# Nanobody recognition of an antibiotic biosynthesis monooxygenase

The target is an antibiotic biosynthesis monooxygenase from Actinomycetota.

Target sequence: MSEQGGPLFLVVTIKPRPDKRAEAEAQLQSMRRHTLEEPGCVFMHLVQPEDDPDNWVMLEMFRSRAAWNEHMRQPYNTEGNKILEDLLREPSDLRFLTEK

Starting nanobody, numbered sequentially along the chain: QVQLVESGGGPVEAGGSLRLSCAASGRTSYIRNIAWFRQAPGKEREFLSVLLVLLDETSIADSVKGRFTMSRDPAKITVYLQMNGLKPEDTAVYYCAARHVFIIDGPGNEKKYDDWGQGTQVTVSS

Here is the predicted structure of the unmutated complex.
Amino acid sequence: MSEQGGPLFLVVTIKPRPDKRAEAEAQLQSMRRHTLEEPGCVFMHLVQPEDDPDNWVMLEMFRSRAAWNEHMRQPYNTEGNKILEDLLREPSDLRFLTEK
Amino acid sequence: QVQLVESGGGPVEAGGSLRLSCAASGRTSYIRNIAWFRQAPGKEREFLSVLLVLLDETSIADSVKGRFTMSRDPAKITVYLQMNGLKPEDTAVYYCAARHVFIIDGPGNEKKYDDWGQGTQVTVSS
Repeated sequence: MSEQGGPLFLVVTIKPRPDKRAEAEAQLQSMRRHTLEEPGCVFMHLVQPEDDPDNWVMLEMFRSRAAWNEHMRQPYNTEGNKILEDLLREPSDLRFLTEK
Repeated sequence: QVQLVESGGGPVEAGGSLRLSCAASGRTSYIRNIAWFRQAPGKEREFLSVLLVLLDETSIADSVKGRFTMSRDPAKITVYLQMNGLKPEDTAVYYCAARHVFIIDGPGNEKKYDDWGQGTQVTVSS
């Protein structure tokens, strides 16, 4: 169930293939740059855990669930996900969080 | 590593109704799109409907619009295909399929689906 009006946070775990890390990073940063221009996107940070260098995390905040739904419809996101399919070891894991 | 199991098929008289179920298990958190297809004897698989899991939205192919509807159990990764006004031409094996990449366009490309059920037979007699 979606909650309108409240901010939506995501922690997205991303598992790049070892031989595709540079390509995966470039693709993710391209998608991030486009997403940051959306009025509903507050932040996106592609980060790497200090104790888990083989996996990355995208930290995301959107102004609402509806803003995130609109983001998911954008061509750069849908086409980017197709490109990422060949660059990742497995599908990314999306964890939705709401503010306490 | 997603398993899909269809159920609810069987014989039905023309004009009748059936409700198909597709139960998903395994790594169900990977599922981004889940779709219904059918294959009649001697024909290619035909796309019927898709659920866009992350948006909780469904769409249905024009050929069955108004007769078939897709829905899901909000508590489970189980999707349904409600089939009304069945015709002999609807006789086919019905499949569910799952795709691990979120896309909105082109849901009918069967080659892009990662996991397939074994199918359930629907037989519509006149």

All structures and outcomes here are model predictions, not experimental measurements.

## 1. S29N and Y30W

In the binder's CDR1, S29 has no lasting contact, while Y30 lies against target E90 and P91 and hydrogen-bonds to E90. The mutant is expected to enhance affinity and becomes the best design so far. W30 keeps the packing without the hydrogen bond, and N29 forms one to target D93. That added polar contact may explain the gain, though neither replacement is tried alone.

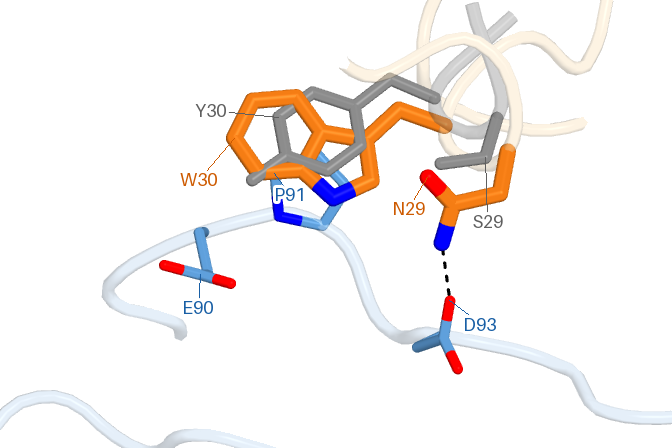
Y30W and S29N near target E90, P91 and D93, with old side chains gray, new ones orange and target residues blue. Only one of the repeated predictions is pictured each time, with dashes for its possible hydrogen bonds; the text goes by what most predictions agree on, which may be fewer bonds.

## 2. L54P, L55F and F102N

In CDR2, L54 touches target W68 and F96, and L55 touches N69 and R73; F102 in CDR3 rests on target M72. The mutant scores far below the best design so far. No reliable complex emerges. Proline may distort CDR2, and asparagine is a poor partner for a nonpolar methionine.

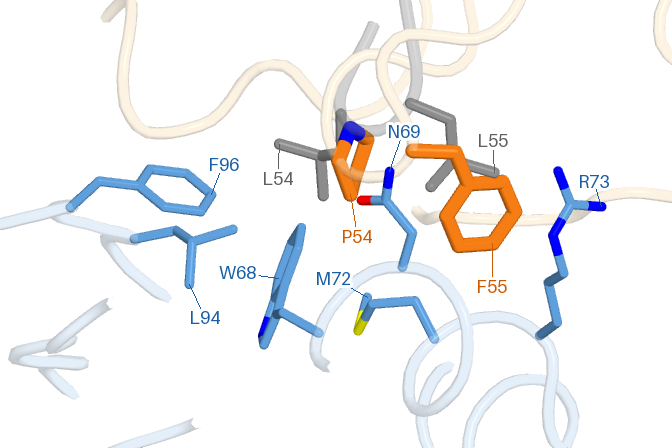
L54P and L55F with target W68, N69, M72, R73, L94 and F96.

## 3. W30Y and I103A

Binder W30 covers target E90 and P91, and I103 leans on target K82. The modelled interaction is essentially unchanged, and neither replacement is kept. Y30 regains its hydrogen bond to E90, while A103 only grazes K82. Binder R99 loses its salt bridge to target E85, but neighboring side chains pack more extensively, so gains and losses may cancel.

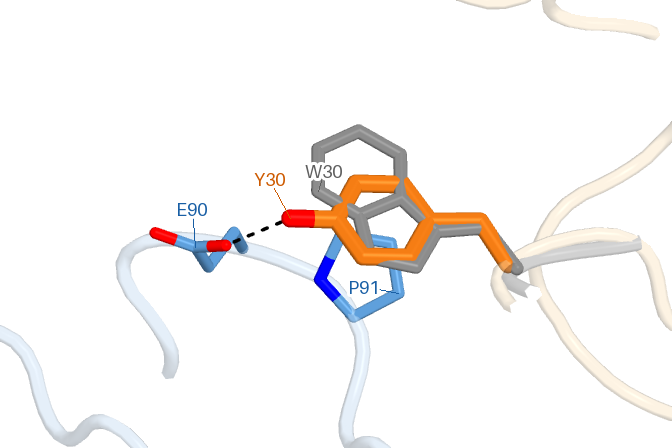
W30Y beside target E90 and P91.

## 4. W30H and R32L

W30 sits on the target's E90–P91 loop, and binder R32 hydrogen-bonds to the backbone of target S92. These replacements are expected to hurt badly. The binder's placement becomes uncertain. Leucine's side chain cannot donate that hydrogen bond and histidine offers less surface, so CDR1 probably loses its hold.

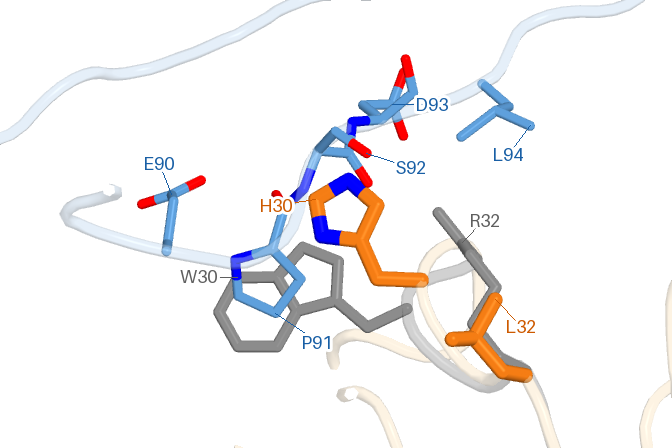
W30H and R32L, overlaid on the earlier pose, with target E90 through L94.

## 5. R32F, V101N and F102L

R32 bonds to the target's S92 backbone, V101 packs against its helical N81 and E85, and F102 meets its M72. The mutant underperforms severely in silico. F32 touches target L94 instead of S92, N101 hydrogen-bonds to E85, and L102 contacts M72, N81 and L94. The new contacts apparently fail to repay the lost S92 bond and the salt bridge from binder R99 to E85, which also disappears.

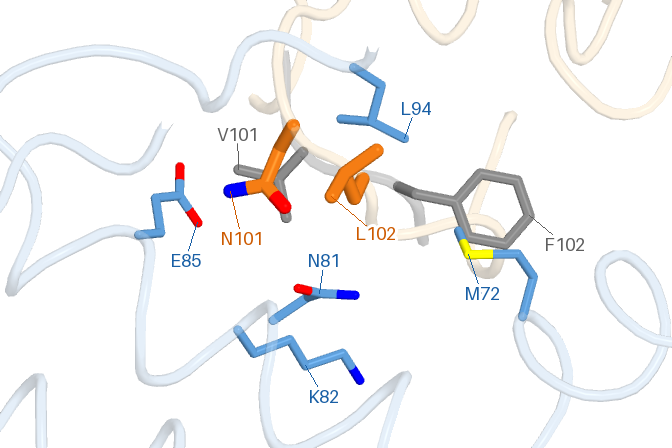
F102L and V101N with target M72, N81, K82, E85 and L94.

## 6. R27Q, R99L and D105T

Binder R27, R99 and D105 form salt bridges with target E90, E85 and K82, respectively; D105 also lies near the like-charged E79. The modelled interaction gets weaker. None of the neutral replacements holds a lasting contact, suggesting that these charge pairs are collectively useful.

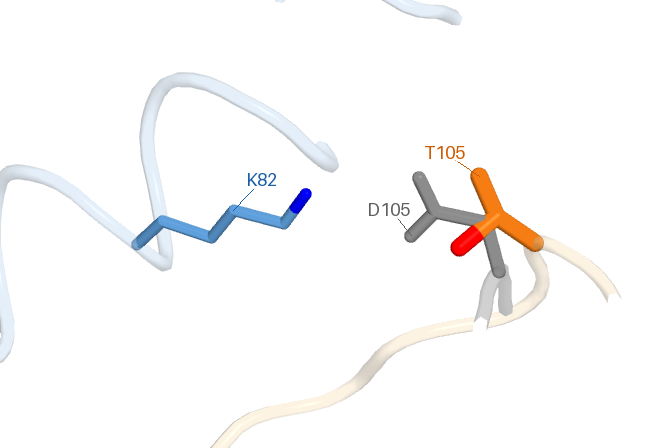
D105T near target K82.

## 7. V101R, I103W and I104W

These CDR3 residues face the target's helices: V101 at N81 and E85, I103 at K82, and I104 at R73 and T78. The mutant is expected to reduce affinity. R101 pairs with target E85 and D86, but binder R99 loses E85. W103 makes no persistent contact, and W104 shifts to K82. The larger side chains seem to displace existing interactions rather than add to them.

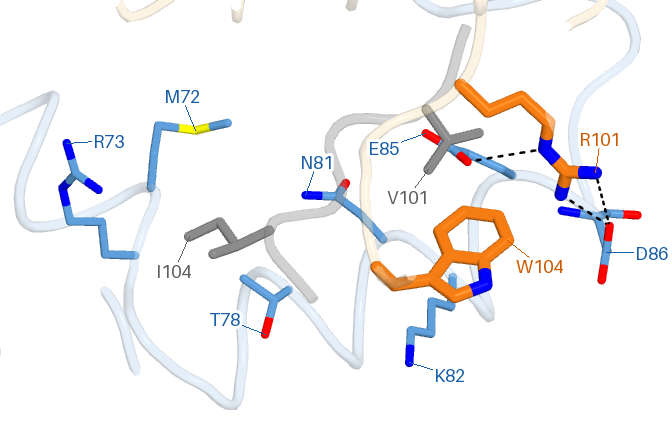
V101R and I104W with target R73, T78, N81, K82, E85 and D86.

## 8. L54Y, K111D and K112E

Binder L54 packs against target W68 and F96, while K111 and K112 in CDR3 have no stable partners. The mutant outperforms the best design so far in silico and takes its place. Y54 spans target W68, L94 and F96, and binder R32 adds a hydrogen bond to S92. D111 stays free, and E112 brushes target K82. Fuller coverage of the hydrophobic patch and a more favorable charge near K82 may both contribute.

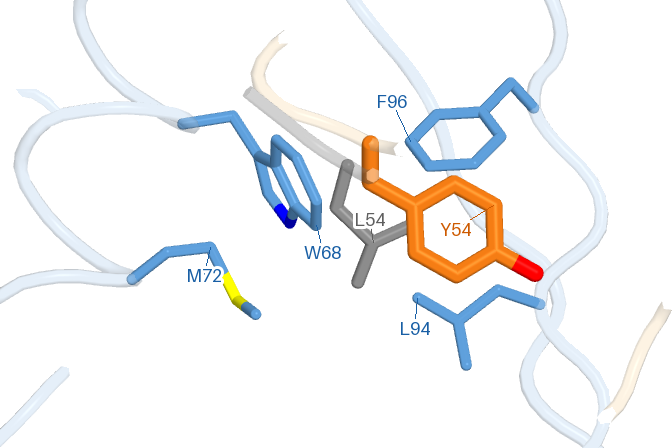
L54Y with target W68, M72, L94 and F96.

## 9. R99N and F102S

Binder R99 pairs with target E85, and F102 now rests on target M72 and T78. Predicted affinity falls sharply. The model finds no dependable arrangement, plausibly because the small polar replacements strip CDR3 of both a charge pair and a nonpolar contact.

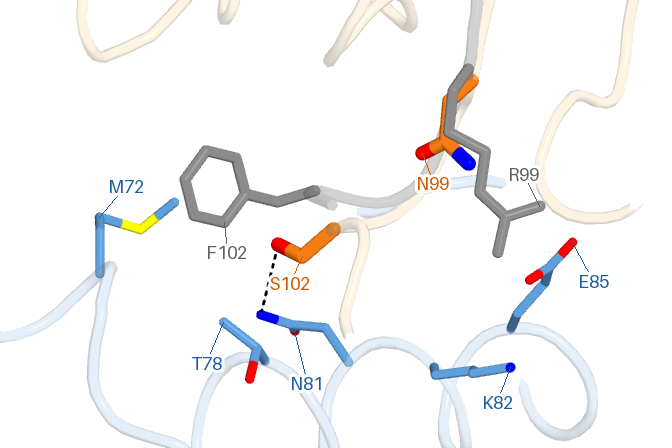
F102S and R99N with target M72, T78, N81, K82 and E85.

## 10. N29S, Y54L and H100K

N29 hydrogen-bonds to target D93, Y54 covers target W68, L94 and F96, and H100 in CDR3 touches target P91. The mutant scores below the best design so far. S29 scarcely reaches D93 and L54 misses F96, although K100 retains P91. Binder R27 also loses its salt bridge, and R32 its added hydrogen bond. This is consistent with N29 and Y54 being useful, without separating their effects.

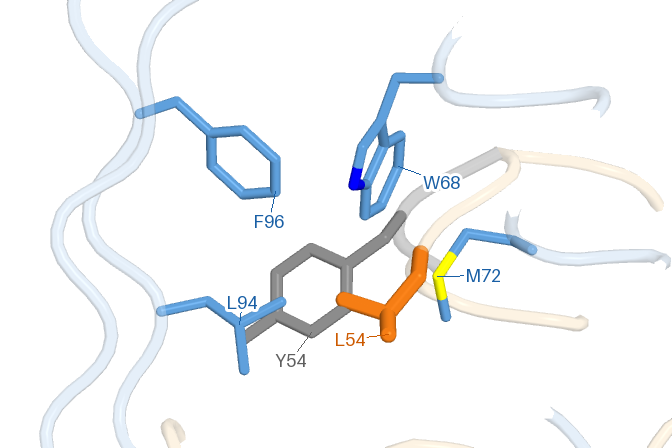
Y54L with target W68, M72, L94 and F96.

## 11. Y54W and R99K

Binder Y54 occupies the target's hydrophobic patch, and R99 pairs with target E85. The modelled interaction gets much weaker. Yet W54 keeps the patch and adds target M72, while K99 preserves the salt bridge. Only R32's added bond to target S92 is lost, so the contacts do not readily explain a decline this large.

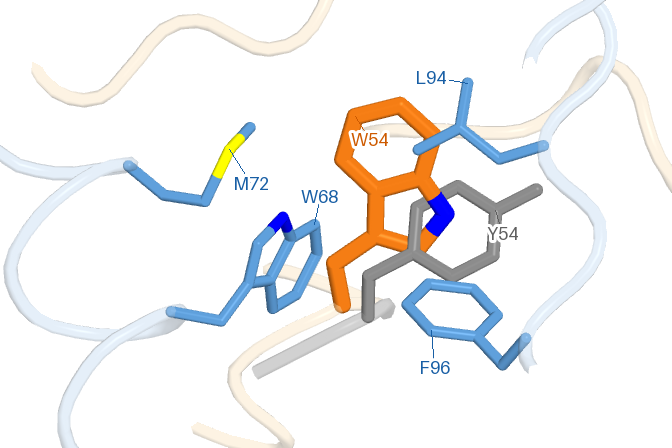
Y54W with target W68, M72, L94 and F96.

## 12. R27H, Y54F and H100G

Binder R27 pairs with target E90, Y54 packs on target W68, L94 and F96, and H100 meets target P91. The mutant scores far lower, with no well-defined binding mode. Mostly neutral histidine and side-chain-free glycine could loosen the grip on the E90–P91 loop. The cost of removing tyrosine's hydroxyl cannot be separated from theirs.

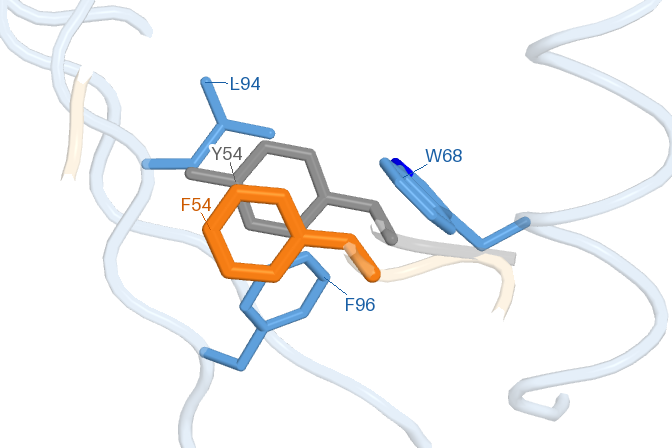
Y54F with target W68, L94 and F96.

## 13. L55I, E57D and R99K

L55 now touches target W68, N69 and M72; E57 in CDR2 pairs with target R73, and R99 with target E85. These conservative replacements are expected to hurt. Both salt bridges survive, but I55 loses W68 and binder I104 leaves R73. Side-chain shape and length therefore seem to matter alongside charge.

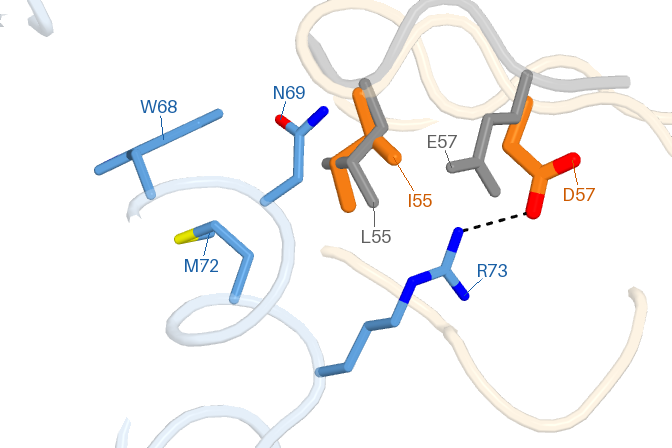
L55I and E57D with target W68, N69, M72 and R73.

## 14. Y54F, E57K and F102W

Binder Y54 lies on the hydrophobic patch, E57 pairs with target R73, and F102 touches target M72 and T78. A large reduction in affinity is expected. The complex cannot be modelled with any certainty. K57 would face a like charge at R73, and W102 may be too bulky for its site.

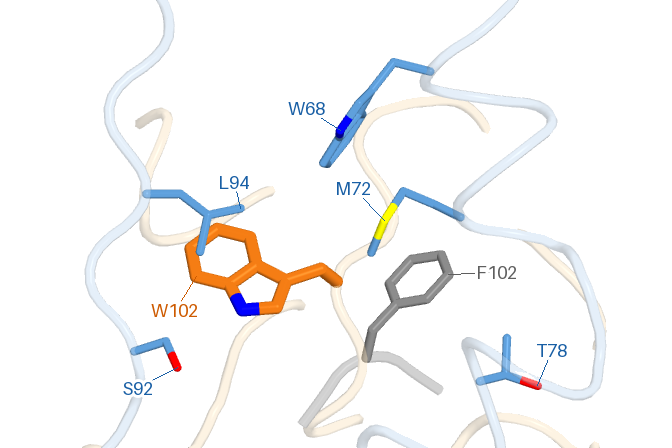
F102W with target W68, M72, T78, S92 and L94.

## 15. R32L, Y54L and F102K

Binder R32 hydrogen-bonds to target S92, Y54 spans target W68, L94 and F96, and F102 contacts target M72 and T78. The mutant underperforms by a wide margin in silico, leaving the binder's position unresolved. Likely causes are lost hydrogen bonds, thinner hydrophobic coverage and a charge placed against M72.

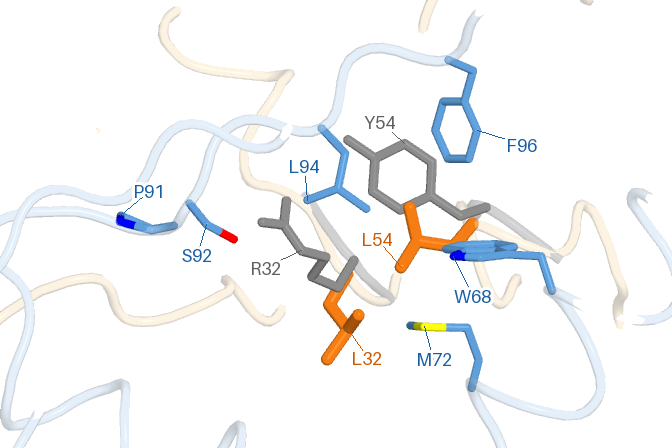
R32L and Y54L, overlaid on the earlier pose, with target W68, M72, P91, S92, L94 and F96.

## 16. L52Y, F102L and P107V

Binder L52, in CDR2, and P107, in CDR3, make no lasting target contacts; F102 touches target M72 and T78. The mutant is expected to help and becomes the best design so far. L102 keeps only M72, while Y52 and V107 remain off the target. The contacts do not explain the gain, which might reflect loop conformation. F102L also appears in mutant 5, whose decline may thus stem from its other replacements.

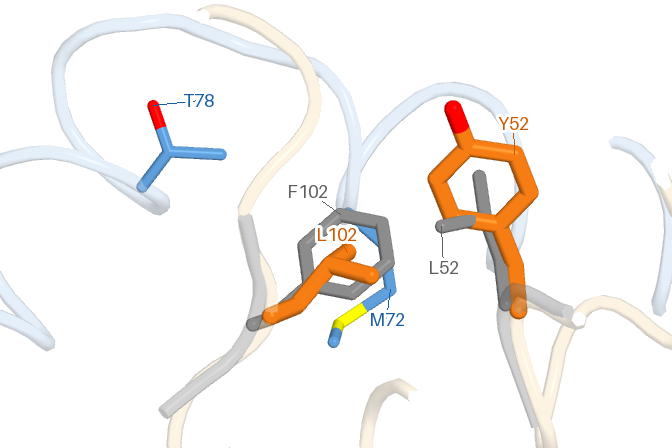
F102L and L52Y with target M72 and T78.

## 17. V101N and I103W

Binder V101 nestles against target N81, K82 and E85, whereas I103 only skims K82. The modelled interaction becomes far weaker. W103 spreads over target T78, N81, K82 and E85, but N101 almost loses contact. Binder R99 and E112 lose their salt bridges to E85 and K82, and H100 leaves target P91. As in mutant 7, changing these positions appears to upset the surrounding loop.

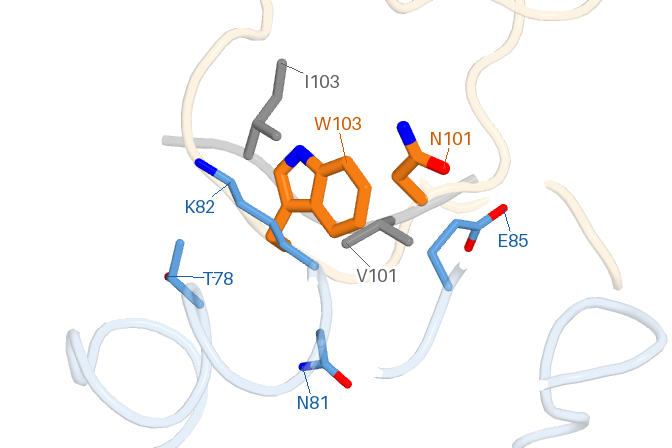
I103W and V101N with target T78, N81, K82 and E85.

## 18. W30I, V101T and L102Y

Binder W30 covers target E90 and P91, V101 meets target N81, K82 and E85, and L102 rests on target M72. The mutant scores far below the best design so far, and no trustworthy pose is found. Losing a ring against P91 and adding hydroxyls at nonpolar CDR3 positions could each be responsible.

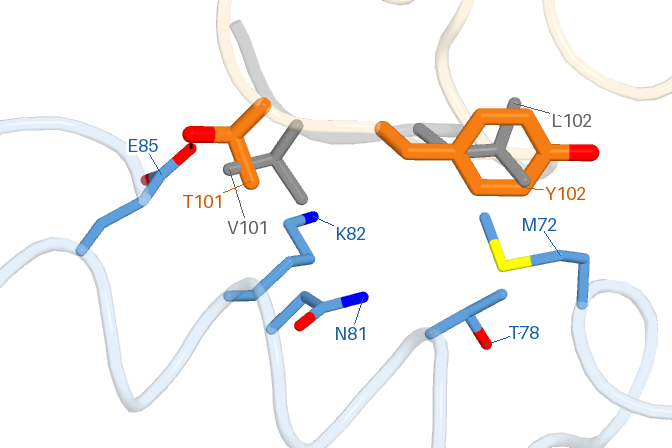
V101T and L102Y with target M72, T78, N81, K82 and E85.

## What the target favors

The best design overall is mutant 16, carrying S29N, Y30W, L52Y, L54Y, F102L, P107V, K111D and K112E. It scores far above the starting nanobody, and its interface is predicted with confidence.

Final sequence: QVQLVESGGGPVEAGGSLRLSCAASGRTNWIRNIAWFRQAPGKEREFLSVLYVYLDETSIADSVKGRFTMSRDPAKITVYLQMNGLKPEDTAVYYCAARHVLIIDGVGNEDEYDDWGQGTQVTVSS

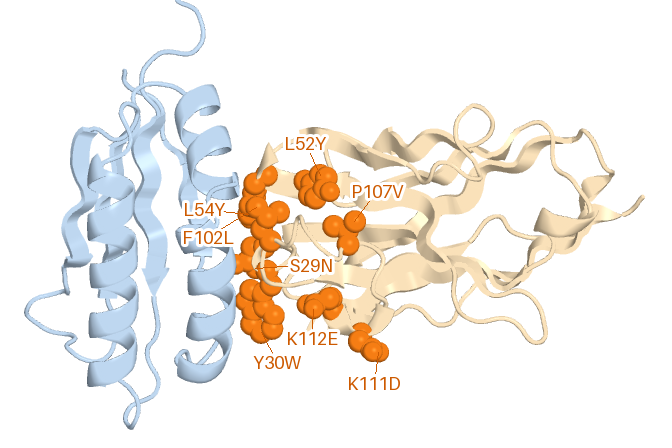
The final complex, with the target pale blue, the binder pale orange and side chains that differ from the start as orange spheres.

Along the target's E90–D93 stretch, the predictions favor a large aromatic residue, tryptophan or tyrosine, at binder position 30, with hydrogen bonds from binder N29 to D93 and from R32 to S92. Binder H100 adds packing against P91.

On the hydrophobic patch of target W68, L94 and F96, they favor tyrosine at binder position 54. Target M72 suits leucine at binder 55 and leucine or phenylalanine at 102. Compact, nonpolar V101 fits against target N81, K82 and E85, and binder I104 packs on R73.

Around these contacts, the predictions favor complementary charges: binder R27 with target E90, E57 with R73, R99 with E85, and E112 with K82.

Because replacements come in groups, the cautions are tentative. The predictions disfavor removing R32 or R99, neutralizing or reversing the paired charges, placing polar residues at binder 101 or 102, and introducing tryptophan at 54 or 102–104. Added contacts seem to be of little use when they displace established ones.